Engineer: The target is a tyrosinase copper-binding domain-containing protein from leotiomyceta.

Target sequence: MHLCNILLIAGFTAARVLPRQEATKCTNPVKRVEFRTLDNVARKQYTDAVKCLTTKPSMLGLSTTLYDDFVYVHTQLNTEIHYVAQFLPWHRYFVNLYEKQLNGCGYTGPMVEWKCLTDGPFKDIRSAYVLTEYAPHCLSRDFFDGTSRPGTMRSSAYTPEAIATINALDTFVEFEFELENRPHGSIHSAVGGKMGDMGPSSSPNEPLFFLHHAQVDRLWWLWQQGNPSVRNTEYAGKREITPGAGGRPLPPGEVAPVDPPAALTDVMPFMKLADDLPVSAIMTTENDLLCYTY

Starting minibinder: MTYKEYLQKLVEFIEKANGLRIYLEDLYDEIKEENGEVSDEAFEKLREEFKEALLELGEEYGLELSDDMIQYFMDLFDKIRKR

Predicted starting complex, target first:
Amino acid sequence: MHLCNILLIAGFTAARVLPRQEATKCTNPVKRVEFRTLDNVARKQYTDAVKCLTTKPSMLGLSTTLYDDFVYVHTQLNTEIHYVAQFLPWHRYFVNLYEKQLNGCGYTGPMVEWKCLTDGPFKDIRSAYVLTEYAPHCLSRDFFDGTSRPGTMRSSAYTPEAIATINALDTFVEFEFELENRPHGSIHSAVGGKMGDMGPSSSPNEPLFFLHHAQVDRLWWLWQQGNPSVRNTEYAGKREITPGAGGRPLPPGEVAPVDPPAALTDVMPFMKLADDLPVSAIMTTENDLLCYTY
Amino acid sequence: MTYKEYLQKLVEFIEKANGLRIYLEDLYDEIKEENGEVSDEAFEKLREEFKEALLELGEEYGLELSDDMIQYFMDLFDKIRKR
Repeated sequence: MHLCNILLIAGFTAARVLPRQEATKCTNPVKRVEFRTLDNVARKQYTDAVKCLTTKPSMLGLSTTLYDDFVYVHTQLNTEIHYVAQFLPWHRYFVNLYEKQLNGCGYTGPMVEWKCLTDGPFKDIRSAYVLTEYAPHCLSRDFFDGTSRPGTMRSSAYTPEAIATINALDTFVEFEFELENRPHGSIHSAVGGKMGDMGPSSSPNEPLFFLHHAQVDRLWWLWQQGNPSVRNTEYAGKREITPGAGGRPLPPGEVAPVDPPAALTDVMPFMKLADDLPVSAIMTTENDLLCYTY
Repeated sequence: MTYKEYLQKLVEFIEKANGLRIYLEDLYDEIKEENGEVSDEAFEKLREEFKEALLELGEEYGLELSDDMIQYFMDLFDKIRKR
């Protein structure tokens, strides 16, 4: 009698999996917006939340802050997340993780992007004092135009015309290459210059980093919307950076990495910032993990 | 240096090299706008400037750039003539 009751209770666990199919739908996606469209209250809530992250202890067991955890992870994974196929999906989820931490610090508005796509694009950088009002860490920005000429920042890689050219590209491989190697890299170089925080692998020290990568994600999302039945699952390219640049031989005992084609089943590392996950889990912005649009 | 350290420097180098390439492509476009065309001589001067800047950047990062890596960036730059 009692064993039958226990088995019935154990049989009750069979209900564990069936209701999940309906619970996983994203039903009310948040629309992400450009930072300068926020009102002053929302802007202050955003910047206060970023400051709050700099006061919370590391979730990675480091002696530094929760904000610094993002810098640490990006720096440690630098060679696995740049100039490879997972550049776009990795940064998509990384920004979402940042958004979740801002929620824990009292910012309940949408994640924000920062376009810098106007005539004389970094003209609005002077207006970015809104972002620097909380900069107790002596952030540095060193605008670089790539020349010895007295100068303005160059902007041709991120004009509306340049973006339209990239959005017209047909395949993920072409799109990802141009997006990473032109507007993404140009903004990092232009804002960071020779000595600014936006240039190096520690670029998340500059809080503008997250707004920039929300904009990168927005551009990918817009490209996907041009043909979503194909592009929402279109993922290709390389897992690893091409080796052998500079002609230097491999160190003793090192083996050249295999350069396999990228696949949706590839696992993206996040260290202890989050569980690692396959690329397939975040190819759209409306799924089990993500619930937003642009 | 270790292979991981090499790759870290390589990522940083690629970012800066892309910035230099785009800057020189902007100069190419400026010359074309001002003069209606870019002569083979003017293009070759920009091309040599880019190559020299790549080599200097490689030395700055402690990288010995292979012929293949140099050619990769030069091929990207040369595409400006076909736009």

Analyst: All structures and binding outcomes here are computed predictions, with nothing measured experimentally.

Engineer: The first step gives the binder glutamate in place of Gln8 and tryptophan in place of Phe73. What happens?

Analyst: Predicted affinity increases, and this becomes the current lead. In helix 1, Glu8 keeps glutamine's packing against target Thr79 and adds a hydrogen bond to target Asn78, whose amide suits a carboxylate. Position 73, in helix 3, has no stable contact before or after. The new bond may help, but the mutations aren't tested separately.

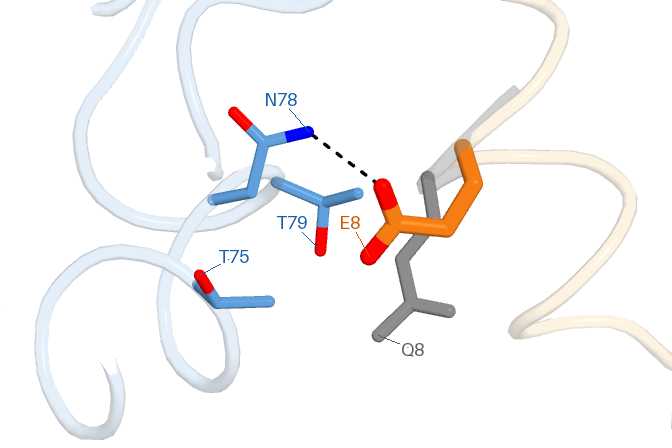
Glutamate in place of Gln8 near target Asn78 and Thr79, with the old side chain gray, the new one orange and target residues blue. The close-ups each come from a single predicted structure, whose polar contacts are dashed; the description keeps to bonds found in a majority of the models.

Engineer: Next, serine in place of Glu15 and threonine in place of Ile22?

Analyst: The pair is predicted to be neutral, so the lead stands. Both helix 1 side chains shrink: Ser15 only grazes target Tyr83, and Thr22 gives up isoleucine's packing on target Ala157 and Arg182. Those contacts seem dispensable here.

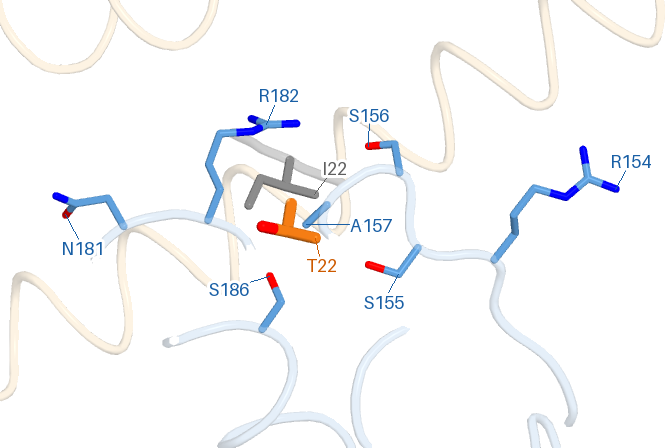
Threonine in place of Ile22, near target Ala157, Arg182 and Ser186.

Engineer: What about histidine in place of Ile14 and aspartate in place of Met69?

Analyst: That design is a better predicted binder and takes over as lead. His14 still rests against target Tyr83, and its polar ring hydrogen-bonds to target Asn181, which isoleucine's side chain cannot do. In helix 3, Met69 made no lasting contact, whereas Asp69 meets the target loop at Pro243 and bonds to the Gly244 backbone. Either mutation could be responsible.

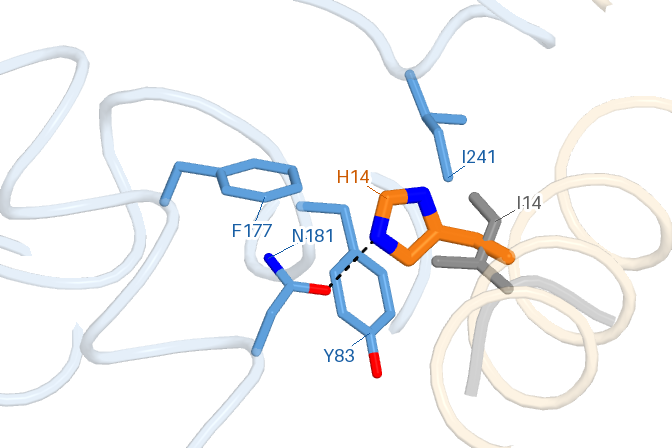
Histidine in place of Ile14, near target Tyr83 and Asn181.

Engineer: And tyrosine in place of Leu7, with alanine in place of Glu8?

Analyst: Predicted affinity decreases sharply, and neither is kept. Tyr7 retains leucine's contact with target Thr79 and reaches target Glu240, Ile241 and Arg248. However, Ala8 cannot hydrogen-bond to target Asn78, and binder Tyr3 leaves target Glu240. The lost bonds or the ring's bulk may outweigh the added contacts.

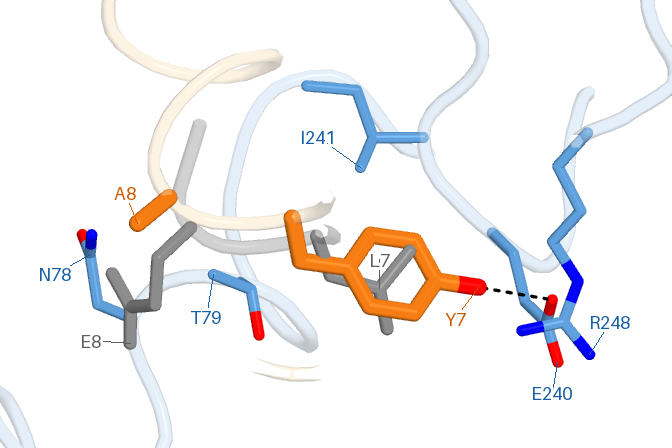
Tyrosine in place of Leu7 and alanine in place of Glu8, near target Asn78, Thr79 and Arg248.

Engineer: How do lysine in place of Glu25 and asparagine in place of Glu30 fare?

Analyst: The model finds binding about equally likely, so the lead is unchanged. Lys25 forfeits the salt bridge to target Arg182, while Asn30 brushes target Met153 from a previously unengaged position. The binder also shifts, which may offset the lost bridge.

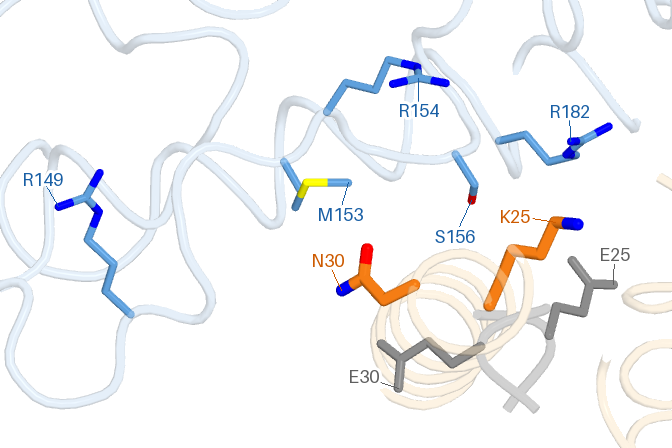
Lysine in place of Glu25 and asparagine in place of Glu30, near target Met153 and Arg182.

Engineer: Suppose we put tyrosine in place of Leu10 and leucine in place of Glu25?

Analyst: The binder is far less likely to bind, by the model, and both are dropped. Leu10 lies against target Ile241, Thr242 and Pro243; the larger tyrosine meets target Arg248 instead. Leu25 loses the salt bridge, the binder moves, and its Glu8 releases target Asn78. Since the bridge was expendable in the previous step, I suspect position 10.

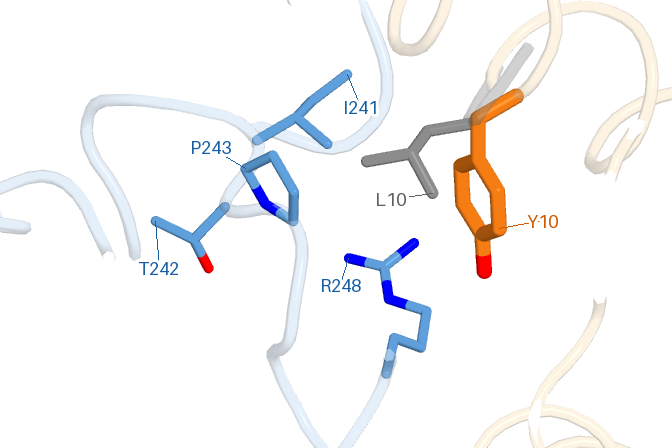
Tyrosine in place of Leu10, near target Ile241, Pro243 and Arg248.

Engineer: What follows from phenylalanine in place of Lys4 and methionine in place of Tyr23?

Analyst: The combination is computed to be unfavorable and is set aside. Lys4 hydrogen-bonds to the backbone of target Gln76, while phenylalanine has no side-chain donor and only skims target Thr79. Met23 loses tyrosine's packing against target Arg154. Either loss could matter.

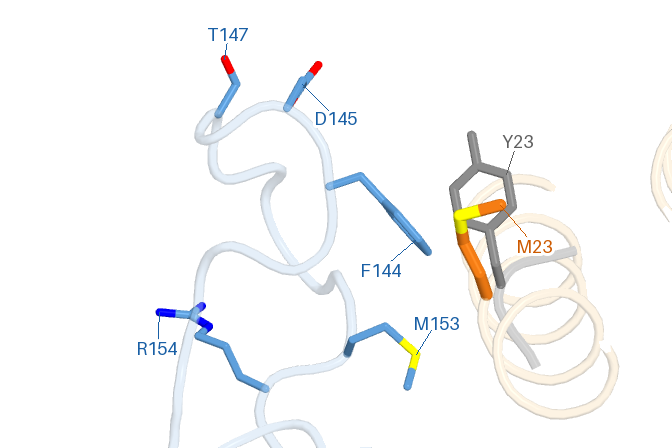
Methionine in place of Tyr23, near target Thr147 and Arg154.

Engineer: Then phenylalanine in place of Leu10 and isoleucine in place of Val11?

Analyst: This is a poorer predicted binder, so the lead stays. Phe10 keeps target Pro243 but trades target Ile241 and Thr242 for Arg248 and Pro249. Ile11 adds target Asn78 and Ile241 to valine's partners, Thr79 and Tyr83. The binder shifts and its Asp69 leaves target Pro243, so the extra bulk may disturb the fit.

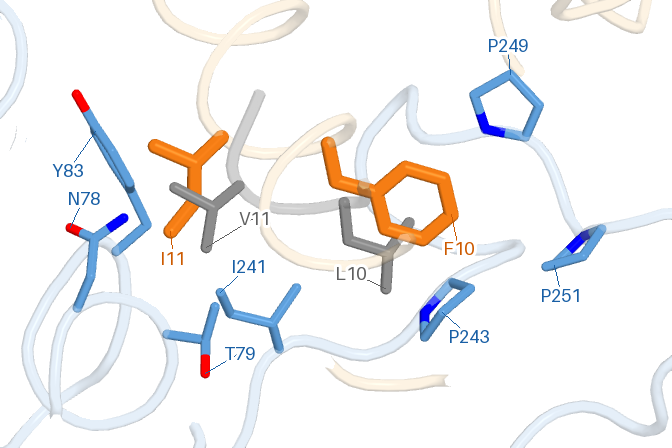
Phenylalanine in place of Leu10 and isoleucine in place of Val11, near target Thr79, Tyr83 and Pro243.

Engineer: What does arginine in place of Glu25 do alone?

Analyst: Predicted affinity hardly changes, and Glu25 stays. A salt bridge with target Arg182 becomes a close pairing of positive charges, ordinarily repulsive, and the binder repositions. As with lysine, a negative charge here appears unnecessary.

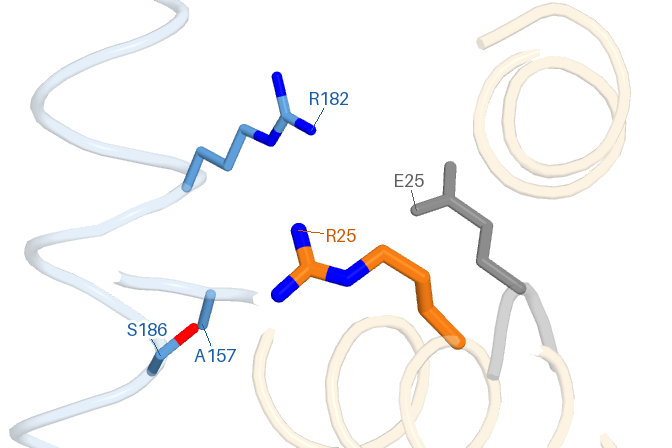
Arginine in place of Glu25, near target Arg182.

Engineer: And isoleucine in place of Leu10, with tyrosine in place of Trp73?

Analyst: They are predicted to be deleterious and aren't retained. Isoleucine branches closer to the backbone and keeps only a glancing contact with target Ile241. In the current lead, Trp73 hydrogen-bonds to the backbone of target Pro243, but Tyr73 makes no persistent contact. Both mutations loosen contact with the same loop, a plausible cause.

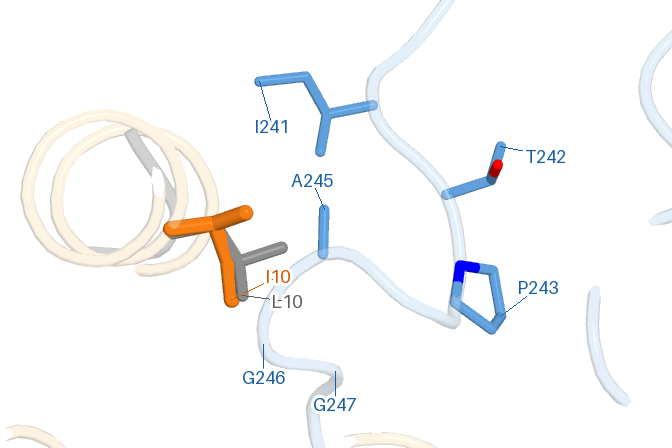
Isoleucine in place of Leu10, near target Ile241, Thr242 and Pro243.

Engineer: How about isoleucine in place of His14 and isoleucine in place of Glu15?

Analyst: The computed effect is neutral, leaving the lead as it is. Both still touch target Tyr83, but His14's hydrogen bond to target Asn181 and Glu15's to Tyr83 disappear. As the binder shifts, Ile14 reaches target Arg248 and Ile15 reaches target Pro200. Packing may compensate for the missing bonds.

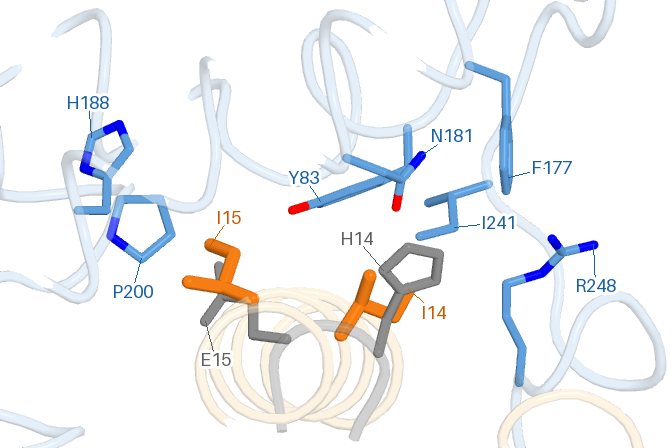
Isoleucine in place of both His14 and Glu15, near target Tyr83, Asn181 and Pro200.

Engineer: What happens with arginine in place of Tyr23?

Analyst: The design is more likely to bind, by the model, and becomes the current lead. Tyrosine's packing on target Arg154 gives way to faint contact with target Gly146 and Thr147. The binder shifts, bringing its Tyr3, Tyr6 and Leu7 onto target Pro243. Similar shifts accompanied neutral steps, so the contacts don't explain this gain.

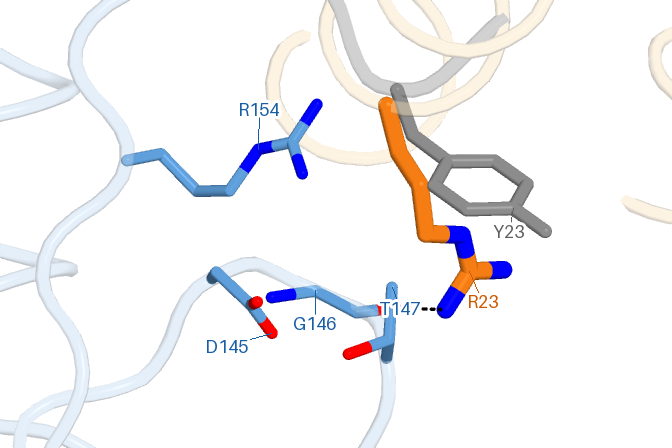
Arginine in place of Tyr23, near target Gly146, Thr147 and Arg154.

Engineer: And aspartate in place of Ser66, in the binder's loop?

Analyst: Predicted affinity decreases, so serine remains. Neither residue holds a contact with the target, yet the binder moves and its Tyr6 loses target Pro243 and a backbone hydrogen bond to target Pro249. The effect may be indirect, through the binder loop's shape or charge.

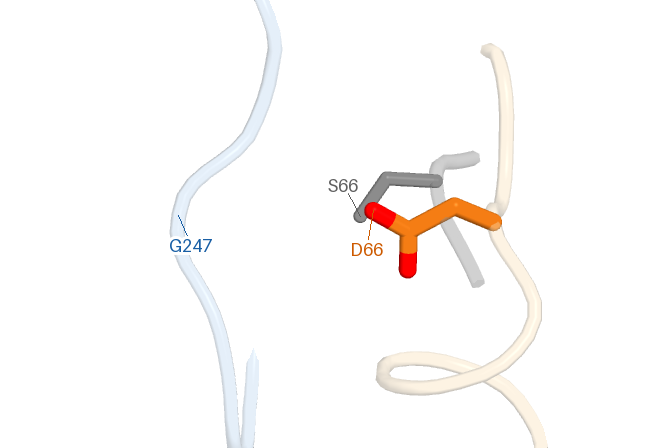
Aspartate in place of Ser66, near target Gly247.

Engineer: What of phenylalanine in place of His14 and valine in place of Leu65?

Analyst: These are computed to be strongly unfavorable and are discarded. Phe14 keeps target Tyr83 but cannot make histidine's hydrogen bonds to target Asn181 and, in this lead, Arg248. In the binder's loop, the shorter Val65 loses target Pro249. Isoleucine was tolerated at 14 in another pairing, so lost polarity may not be the whole cause.

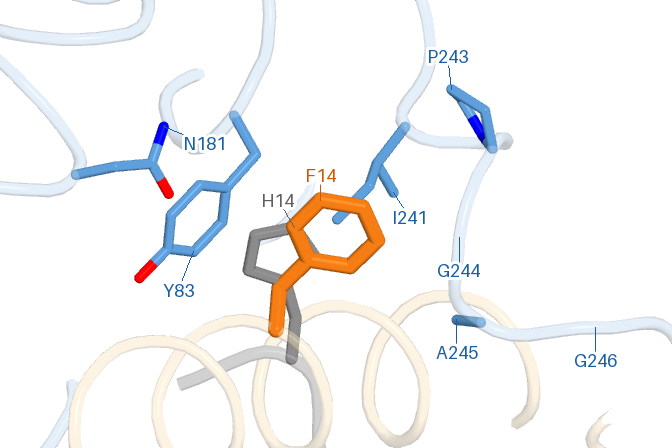
Phenylalanine in place of His14, near target Tyr83 and Asn181.

Engineer: Next, methionine in place of Tyr3 and valine in place of Leu76?

Analyst: Together they are predicted to be neutral, and the lead holds. Met3 has only a trace of tyrosine's contact with target Pro243, while Val76, in helix 3, preserves hydrophobic packing on target Phe177. Binder Arg21 gains a salt bridge to target Glu178, possibly offsetting a small loss.

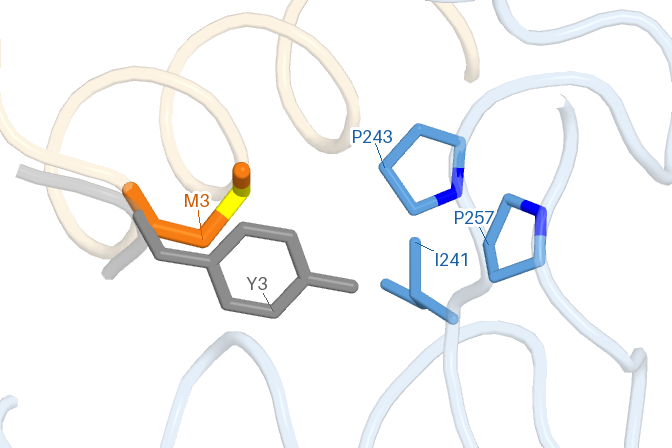
Methionine in place of Tyr3, near target Pro243.

Engineer: What about alanine in place of Ile22 and isoleucine in place of Glu25?

Analyst: The result is a poorer predicted binder and isn't carried forward. Ala22 no longer packs on target Ala157 and Arg182, and Ile25 cannot form the salt bridge to Arg182. Each contact was expendable in earlier steps, so losing both may be the trouble, or these particular replacements may fit badly.

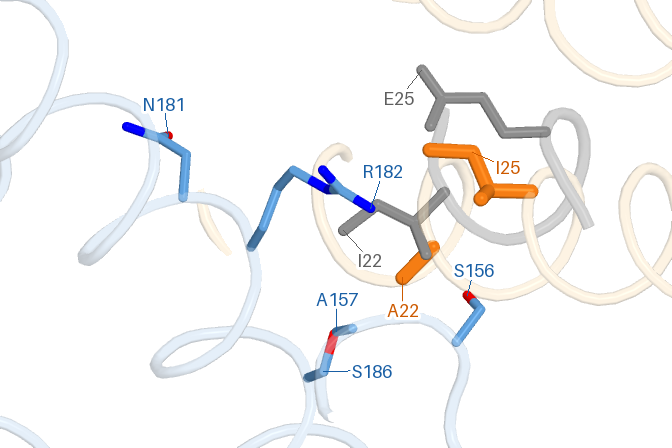
Alanine in place of Ile22 and isoleucine in place of Glu25, near target Ala157 and Arg182.

Engineer: And valine in place of Leu7, with glutamate in place of Asp26?

Analyst: Predicted affinity is essentially level, so neither is adopted. Val7 keeps target Thr79 and swaps target Pro243 for Ile241, while the longer Glu26 preserves the hydrogen bond to target Ser156. Both conserve the original chemistry, which probably explains the tolerance.

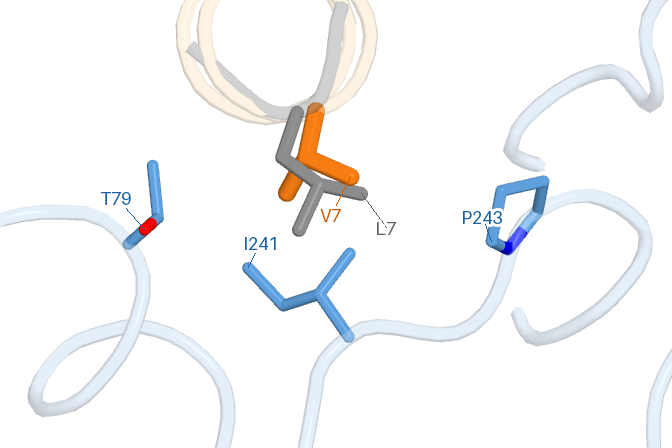
Valine in place of Leu7, near target Thr79, Ile241 and Pro243.

Engineer: Which design is best overall?

Analyst: The current lead, carrying Glu8, His14, Arg23, Asp69 and Trp73. It is a far better predicted binder than the start, and its interface is modelled with confidence.

Final sequence: MTYKEYLEKLVEFHEKANGLRIRLEDLYDEIKEENGEVSDEAFEKLREEFKEALLELGEEYGLELSDDDIQYWMDLFDKIRKR

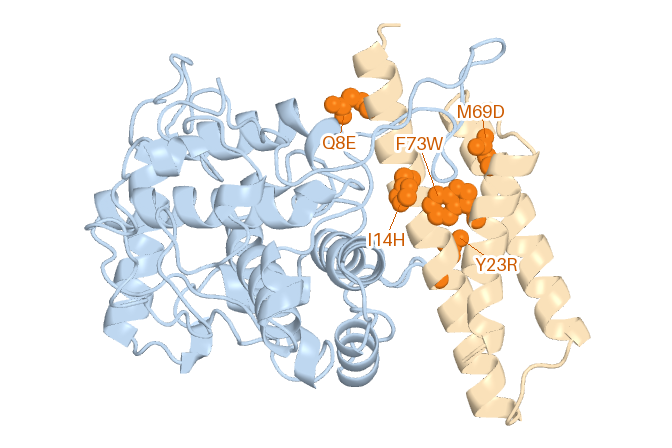
The final complex, with the target pale blue, the binder pale orange and side chains that differ from the start as orange spheres.

Engineer: What does this target want from a binder?

Analyst: The predictions favor modest aliphatic side chains at binder positions 7, 10 and 11, against target Thr79, Tyr83 and Pro243, with leucine at 10. They favor hydrogen-bonding partners nearby: binder Lys4 for target Gln76, Glu8 for target Asn78, and His14 for target Asn181 and Arg248. Binder Tyr6, Leu65, Asp69 and Trp73 line the target's proline- and glycine-rich loop, and a hydrophobic residue at binder position 76 covers target Phe177. Arginine is favored at binder position 23 for unclear reasons, either acidic residue serves at 26, and 25 tolerates either charge.

The predictions disfavor aspartate at binder position 66. They also argue against aromatic rings at 7, 10 or phenylalanine at 14, and against removing both binder Ile22's and Glu25's contacts with target Arg182, though those lessons come from paired mutations and are less certain.